# Designing an antibody Fv against an AsnC/Lrp regulator

The target is the transcription regulator AsnC/Lrp ligand binding domain-containing protein.

Target sequence: MAVSAYVLIRVEADKTKSAFEGLTKLKEVKSAHTVTGPFDIILLVEGKNLHELGEVILSKIRGTEGVSRTMTCVTVEKG

Starting VH and VL, each numbered sequentially: VH: QVQLVQSGAEVKKPGASVKVSCKASGYTFILYFMHWVRQAPGQGLEWMGYIFAYNGLIKYNEKFRGKATMTSDTSASTAYMELSSLRSDDTAVYYCARDLGESHALDYWGQGTTVTVSS VL: DIVMTQSPSTLSASVGDRVTITCKASQDVRTELAWYQQKPGKAPKLLISDDNRLQSGVPSRFSGSGSGTEFTLTISSLQPDDFATYFCQQVASSPYTFGQGTKLEIK

Predicted structure:
């Protein structure tokens, strides 16, 4: 079964639009929203397993121009 | 465990160039940014830039653009920084450092490479 | 560039003292601030990331606080191993600038 995480994104100044556009092109990103508060963008990301999910975050998401910080919240099964 | 091992000290004359290496082990090299930081004698720390081997993304502190050139060799898990047209005020210790993965804070540092430029 | 200003430049203290080092940013950096310890001849060591997140293996007597433009590093009961130079760094926007350092000396 696939695993998912919400990834909270901080962007560098004046980079929100370009980062958003870059992040939404990634196939692993299932949804993206610009938000208010301590972060700028929230992503829902899916991967085959936790290892692949971690690699996507560390490579494709972090390598998107304008992304300065990520915070990953792996989803857990509901009872 | 994560380890960054830098090349040895260099003594150069003004006008020369130097290439510092930083060999990484204990982690997947392409998944973390490698940063370079310099420290002149008796001075503070200066961020010089980073390289991200996954996609070749490089960012320089504009102060060092044209002075420093950052490259990497993924097959050797090694980052390089070349300094050109050396002047006496390029004398410093040069560090490589890996960031935390989700933040650009620097959690593992090389031992530093002393570059001395003297006439 | 975001200018990071530390105070004091030098601090003299005794074992057991509570000490506070301040770092001020010229622009809002949210919580994207790190603290480093550096001893002579050694590379810096990361103590705290994201303003107040203590790194693994760092003693609990170290703490960070603040947000936006003003940040503090506190050592609650100074130990002999804590005499060193301390640097803050903002990692919010490149170039990721450091403060000028605070040298903590034994009184």
């Amino acid at each position: 079964m696939a695993v998912s995480a919400y990834v909270l994104i901080r962007v560098e100044a004046d980079k929100t639009k370009s980062a958003f556009e870059g992040l939404t092109k990634l196939k692993e990103v299932k949804s993206a929203h610009t938000v208010t508060g301590p972060f700028d963008i929230i992503l829902l990301v899916e991967g085959k397993n936790l290892h692949e999910l971690g690699e996507v975050i560390l490579s494709k998401i972090r390598g998107t121009e304008g992304v300065s910080r990520t915070m990953t919240c792996v989803t857990v099964e509901k009872g | 465990q994560v380890q960054l091992v830098q090349s040895g000290a260099e003594v150069k004359k003004p006008g020369a160039s130097v290439k510092v290496s930083c060999k990484a082990s204990g982690y997947t090299f392409i998944l973390y940014f490698m940063h370079w930081v310099r420290q002149a004698p008796g001075q503070g720390l200066e961020w010089m830039g980073y390289i991200f081997a996954y996609n070749g993304l490089i960012k320089y502190n504009e102060k060092f653009r044209g002075k420093a050139t950052m490259t990497s060799d993924t097959s050797a898990s090694t980052a390089y920084m070349e300094l050109s047209s050396l002047r006496s005020d390029d004398t410093a210790v040069y560090y490589c450092a890996r960031d935390l993965g989700e933040s650009h804070a620097l959690d593992y540092w090389g031992q530093g490479t002393t570059v001395t430029v003297s006439s | 560039d975001i200018v990071m200003t530390q105070s004091p430049s030098t601090l003299s203290a005794s074992v057991g003292d509570r000490v506070t080092i301040t770092c001020k940013a010229s622009q809002d950096v949210r919580t994207e601030l790190a603290w480093y310890q550096q001893k002579p001849g050694k590379a810096p060591k990361l103590l705290i990331s994201d303003d107040n997140r203590l790194q693994s293996g760092v003693p609990s007597r170290f703490s960070g606080s603040g947000s936006g433009t003003e940040f503090t590093l506190t050592i609650s009961s100074l130990q002999p191993d804590d005499f060193a130079t301390y640097f803050c760094q903002q990692v919010a926007s490149s170039p990721y600038t450091f403060g000028q350092g605070t040298k903590l000396e034994i009184k």

Nothing here is measured in an assay; every structure and every effect on binding is a prediction.

## The CDR-L2 edge

Round 1. If we introduce VL R53W, should we expect the binder to improve?

Result: No, expect no meaningful difference, so the start remains the parent sequence. The arginine sits near the like charge of target R69, while tryptophan finds no stable contact. That repulsion apparently costs little.

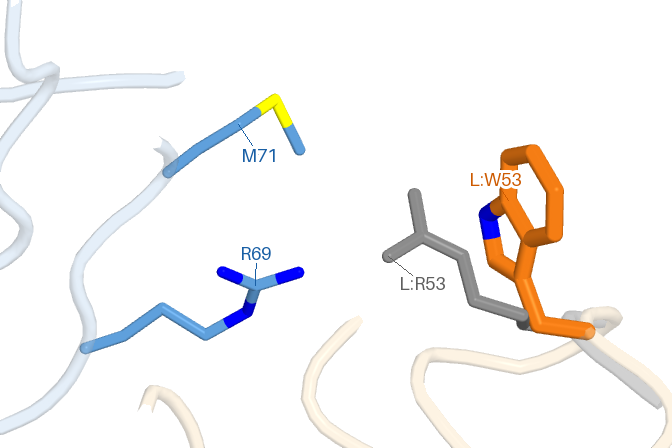
VL R53W with target R69 and M71, showing the old side chain in gray, the new one in orange and target residues in blue. Dashes in these pictures mark polar contacts in a single prediction; the discussion ignores those that don't recur across predictions.

## The VH loops around target R62

Round 2. Does VH D99F strengthen predicted binding?

Result: No, it gets far weaker, and the change is dropped. This CDR-H3 aspartate forms a salt bridge with target R62. Phenylalanine adds bulk and removes the charge, but the complex cannot be modelled reliably, so its contacts are unknown.

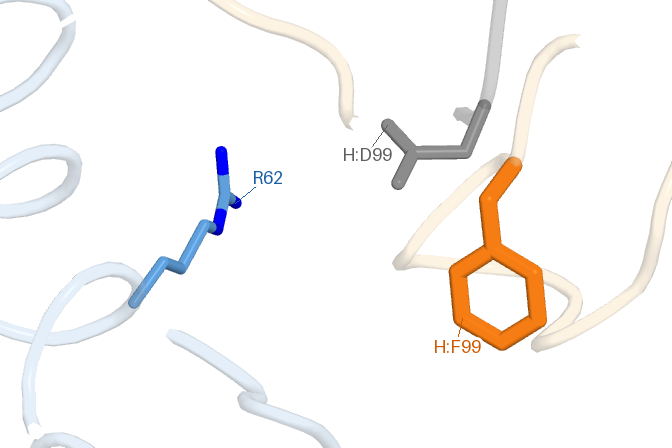
VH D99F with target R62.

Round 3. Should we prioritize VH F52Y with VH D99W?

Result: No, predicted binding falls sharply, and the parent sequence stays. In CDR-H2, tyrosine keeps phenylalanine's packing against target S59 and G63, adding contact with R62 and a hydrogen bond to the S59 backbone. Tryptophan loses the R62 salt bridge. The binder shifts, and VH G101 and E102 lose their backbone hydrogen bonds to the target. Given round 2, tryptophan is the likelier cause, though tyrosine is not tested alone.

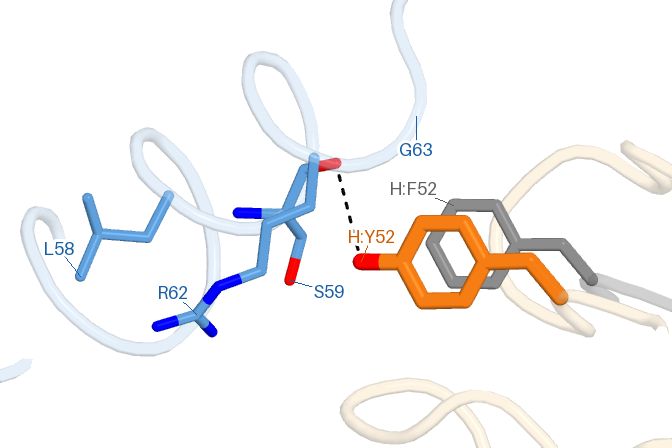
VH F52Y with target L58, S59, R62 and G63.

Round 4. Do VH E102I and VL R30N compromise recognition of the target?

Result: No, predicted recognition is about the same, and neither is kept. Isoleucine retains the backbone hydrogen bond with target T70 but loses glutamate's other contacts with T70, M71 and T72. In CDR-L1, asparagine rests against target R10, removing a like-charge pairing along with arginine's bonds to P38 and D40. The salt bridges of VH K59 and D99 also disappear, suggesting that neither is essential.

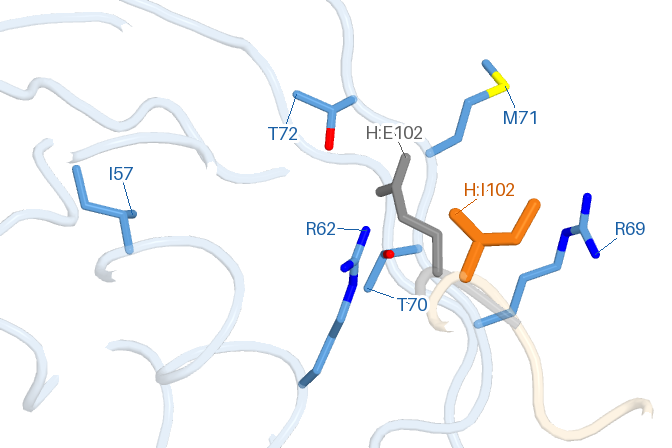
VH E102I with target T70, M71, T72 and nearby residues.

Round 5. Should we expect an improvement from VH N55S with VH D99R?

Result: No, expect a steep decline; both are dropped. Serine loses asparagine's hydrogen bond to the target G63 backbone. Arginine bonds to the backbone of target R62 but replaces a salt bridge with like charges, and VH H104 loses its hydrogen bond to that residue. Either change could contribute.

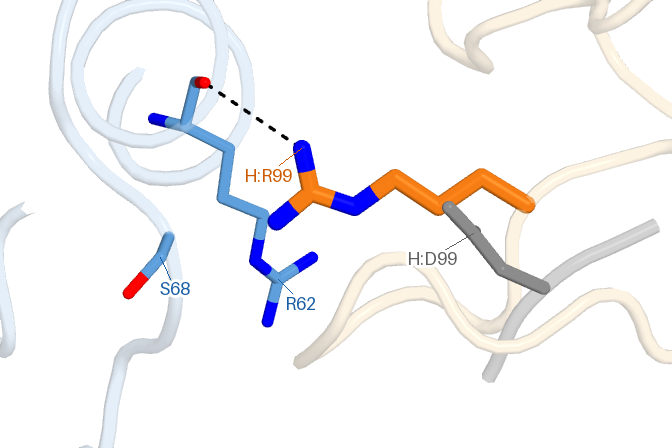
VH D99R with target R62 and S68.

Round 6. Do VH F52L and VH E102Y strengthen modelled binding?

Result: No, it becomes much weaker, so the parent sequence stands. The original phenylalanine lies against target S59 and G63, and the glutamate engages T70 through T72. The variant's placement is too uncertain for contacts to explain the loss.

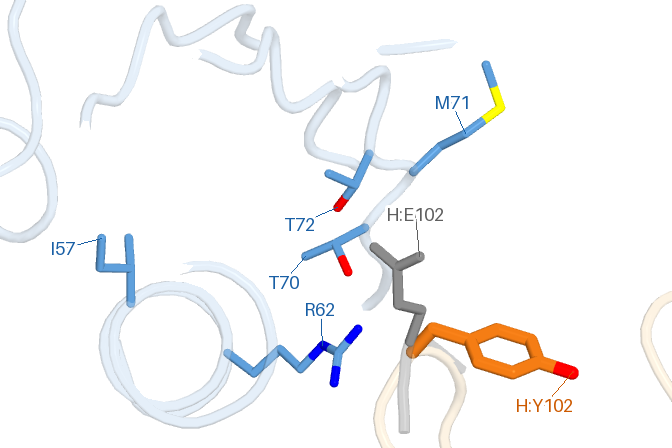
VH E102Y with target I57, R62, T70, M71 and T72.

Round 7. Does VH H104V deserve priority when choosing binders to make?

Result: No, predicted binding falls, and histidine stays. It hydrogen bonds to target R62 and packs against S68, whereas valine only grazes them. Valine cannot make that side-chain bond and is probably too short to fill the space.

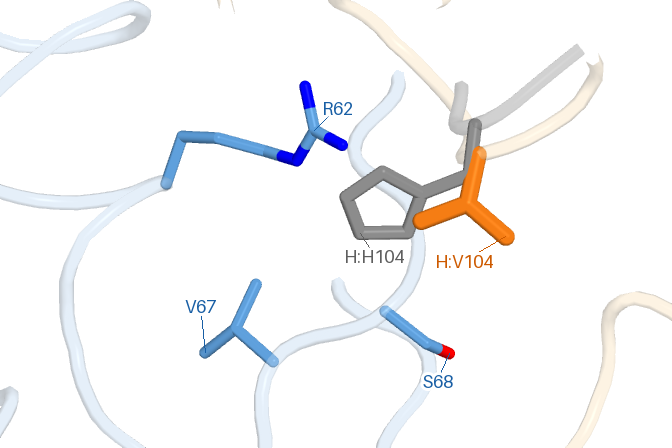
VH H104V with target R62, V67 and S68.

## Target R10, R69 and the CDR-H2 patch

Round 8. Does VL R30S compromise recognition?

Result: No, predicted recognition is essentially unaffected, and the parent sequence stays. Arginine forms a salt bridge with target D40 and bonds to the P38 backbone, but sits near positively charged R10. Serine hardly reaches the target, and VL T31 and D50 lose their bonds to target R10. Reduced repulsion may offset these losses.

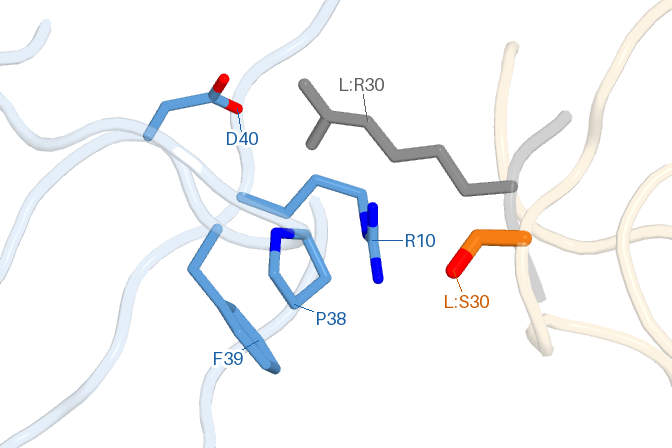
VL R30S with target R10, P38, F39 and D40.

Round 9. If we introduce VL D50S and VL R53P, should the binder improve?

Result: No, expect little difference; neither is kept. Serine gives up aspartate's salt bridges with target R10 and R69. Proline makes no lasting contact but removes a positive charge near target R69. The net charge of CDR-L2 is preserved, so the effects may cancel.

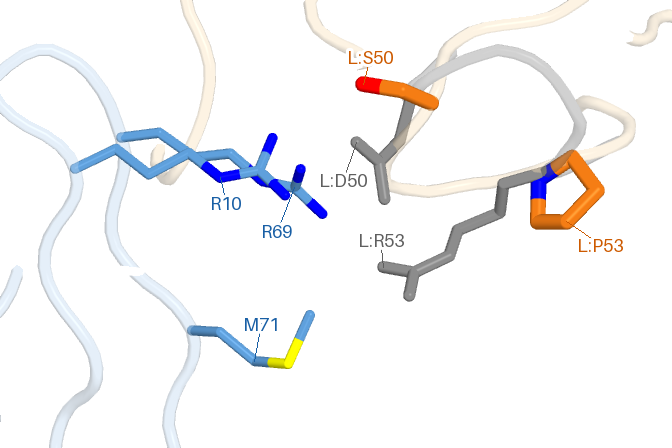
VL D50S and R53P with target R10, R69 and M71.

Round 10. Do VH F52W and VL D50E strengthen predicted binding?

Result: No, it weakens greatly, and both are dropped. Tryptophan still covers target S59 and G63, but VH Y54, N55 and D99 lose contacts with target K60, G63 and R62, respectively. Glutamate keeps the salt bridge to target R69 but loses the one to R10. The larger ring may disturb its neighbours, although the two changes are not separated.

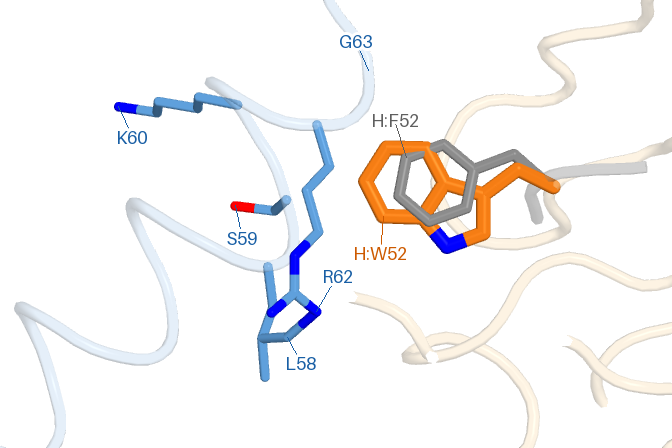
VH F52W with target L58, S59, K60, R62 and G63.

## The VL loops along target R10 to A13

Round 11. Should we prioritize VL S93N with VL Y96F?

Result: Yes, predicted binding rises, and this becomes the parent sequence. In CDR-L3, serine only brushes target E12, whereas asparagine packs against it and hydrogen bonds to the A13 backbone. Phenylalanine loses tyrosine's hydrogen bond to target E12, but the VL S94 backbone gains one. Together, the changes seem to fit this target loop better.

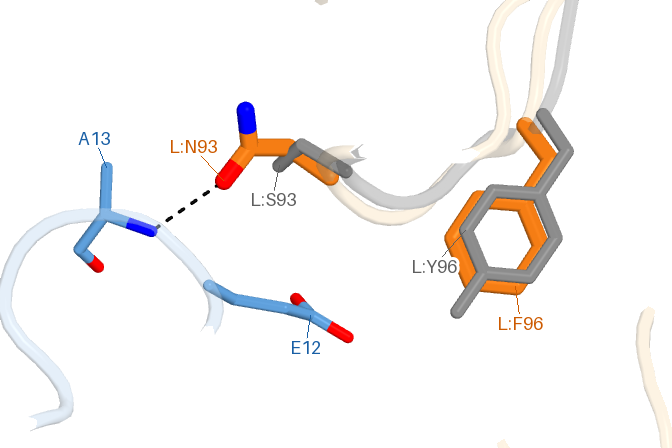
VL S93N and Y96F with target E12 and A13.

Round 12. Does VL E32D compromise recognition?

Result: No, predicted recognition improves, and the change joins the parent sequence. Aspartate keeps glutamate's packing and salt bridge with target R10 but stops packing against R69. The shorter acid may sit more comfortably here, though no new contact explains the gain.

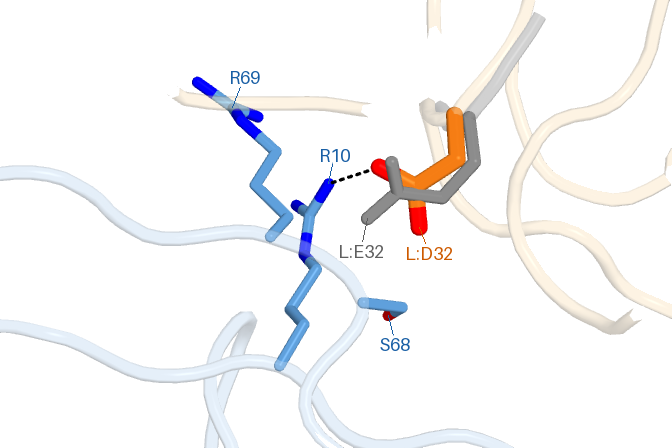
VL E32D with target R10, S68 and R69.

## The VH and VL flanks

Round 13. Should we expect VH L57R with VH D107L to improve the binder?

Result: Yes, improvement is expected, and both enter the parent sequence. In CDR-H2, leucine scarcely reaches target G63; arginine bonds to that backbone and adds packing and a salt bridge with E65. VH position 107 has no stable contact before or after, and the VH D99 salt bridge is lost. Arginine offers the more visible explanation, but the gain belongs to the pair.

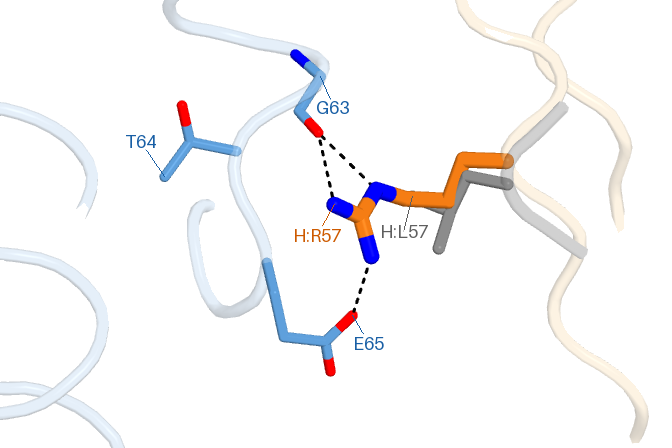
VH L57R with target G63, T64 and E65.

Round 14. Do VH E102M and VL R30S strengthen computed binding?

Result: No, it gets weaker, and neither is kept. In this parent sequence, glutamate makes only the backbone hydrogen bond with target T70, which methionine preserves. Serine bonds to target R10 but loses arginine's links to P38 and D40. VL R30S is neutral in round 8, so methionine, the combination or the altered parent sequence may be responsible.

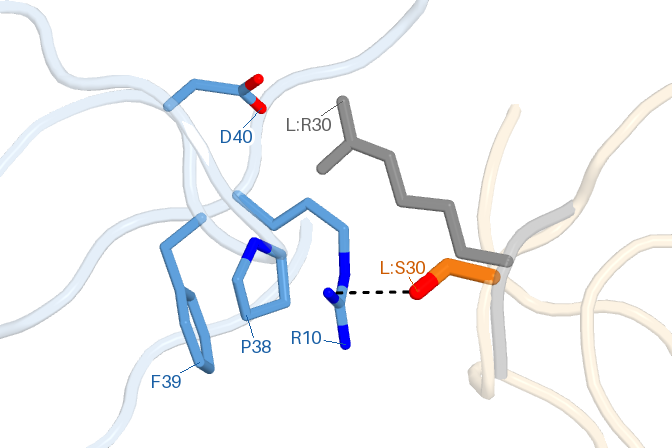
VL R30S with target R10, P38, F39 and D40.

Round 15. Is VH F52K with VH G101Q worth prioritizing?

Result: No, predicted binding drops steeply, and the parent sequence stays. Lysine contacts target G63 and bonds to its backbone but loses the ring's packing against S59, while VH N55 loses its own bond to target G63. Glutamine keeps glycine's backbone hydrogen bond to target R62, and VH D99 and L100 gain bonds to that arginine. Losing the ring plausibly outweighs these gains, though glycine's flexibility may also matter.

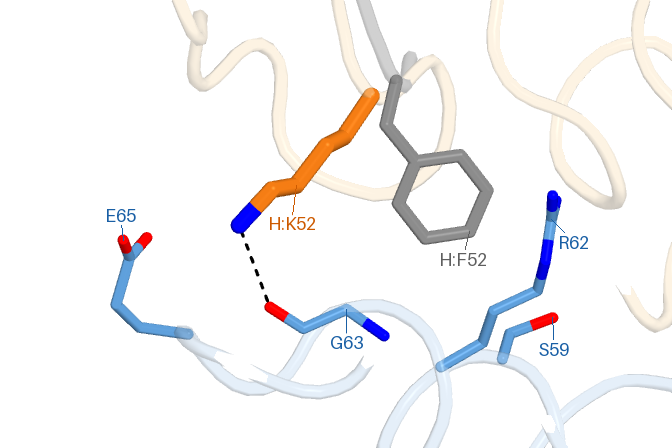
VH F52K with target S59, R62, G63 and E65.

Round 16. Does VL T31Y compromise recognition?

Result: Yes, predicted recognition suffers, so threonine stays. Tyrosine trades a hydrogen bond to target R10 for packing against P38. Across the interface, VH L31 moves from target E55 to L58, VH Y32 joins it, and the VH D99 salt bridge returns. The small polar contact appears to be worth more than these additions.

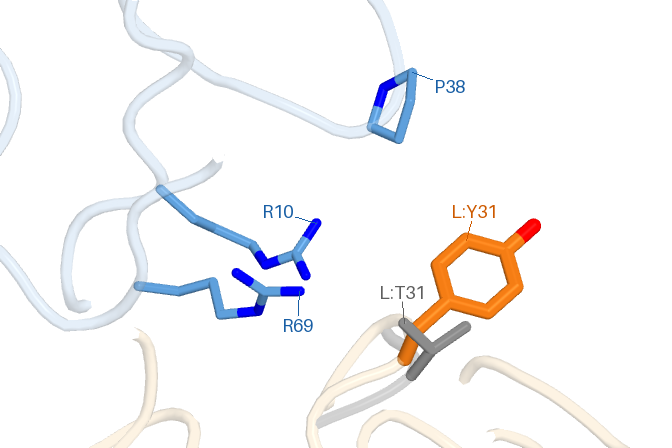
VL T31Y with target R10, P38 and R69.

## The whole interface

The best design carries VH L57R and D107L with VL E32D, S93N and Y96F, and is predicted to bind far better than the start.

Its sequence: VH: QVQLVQSGAEVKKPGASVKVSCKASGYTFILYFMHWVRQAPGQGLEWMGYIFAYNGRIKYNEKFRGKATMTSDTSASTAYMELSSLRSDDTAVYYCARDLGESHALLYWGQGTTVTVSS VL: DIVMTQSPSTLSASVGDRVTITCKASQDVRTDLAWYQQKPGKAPKLLISDDNRLQSGVPSRFSGSGSGTEFTLTISSLQPDDFATYFCQQVANSPFTFGQGTKLEIK

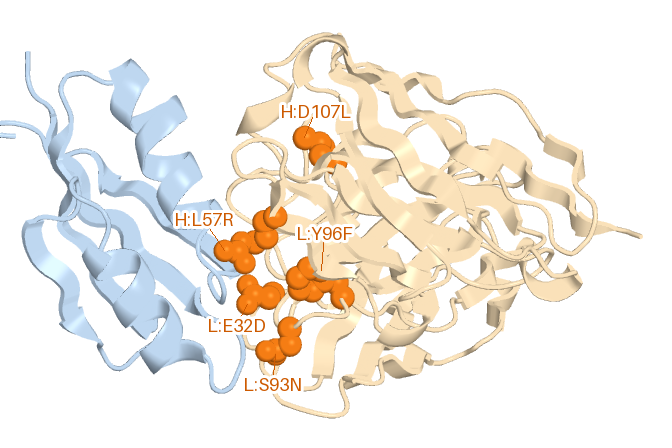
The final complex, with the target in pale blue, the binder in pale orange and side chains that differ from the start as orange spheres.

On the VL side, the predictions favor short polar or acidic side chains facing the target's arginines: VL T31 at target R10, and VL D32, which bridges to both R10 and R69 in the final complex. They also favor VL N93 paired with F96, with CDR-L3 hydrogen bonding to target E12 and A13. VL positions 30, 50 and 53 look more tolerant, at least in the starting sequence.

On the VH side, they favor phenylalanine at position 52 against target S59 and G63, and arginine at position 57 reaching target E65, tested only alongside VH L107. Around target R62 and S68, they favor keeping the small acid VH D99 and the polar ring of VH H104, while the backbones of VH G101 and E102 hold target R62 and T70.

The predictions argue against bulky residues at VH 99, where fit probably matters more than the salt bridge, and against valine at VH 104 or tyrosine at VL 31. Replacing VH F52 also looks risky: every such variant fares far worse, although each carries a second change.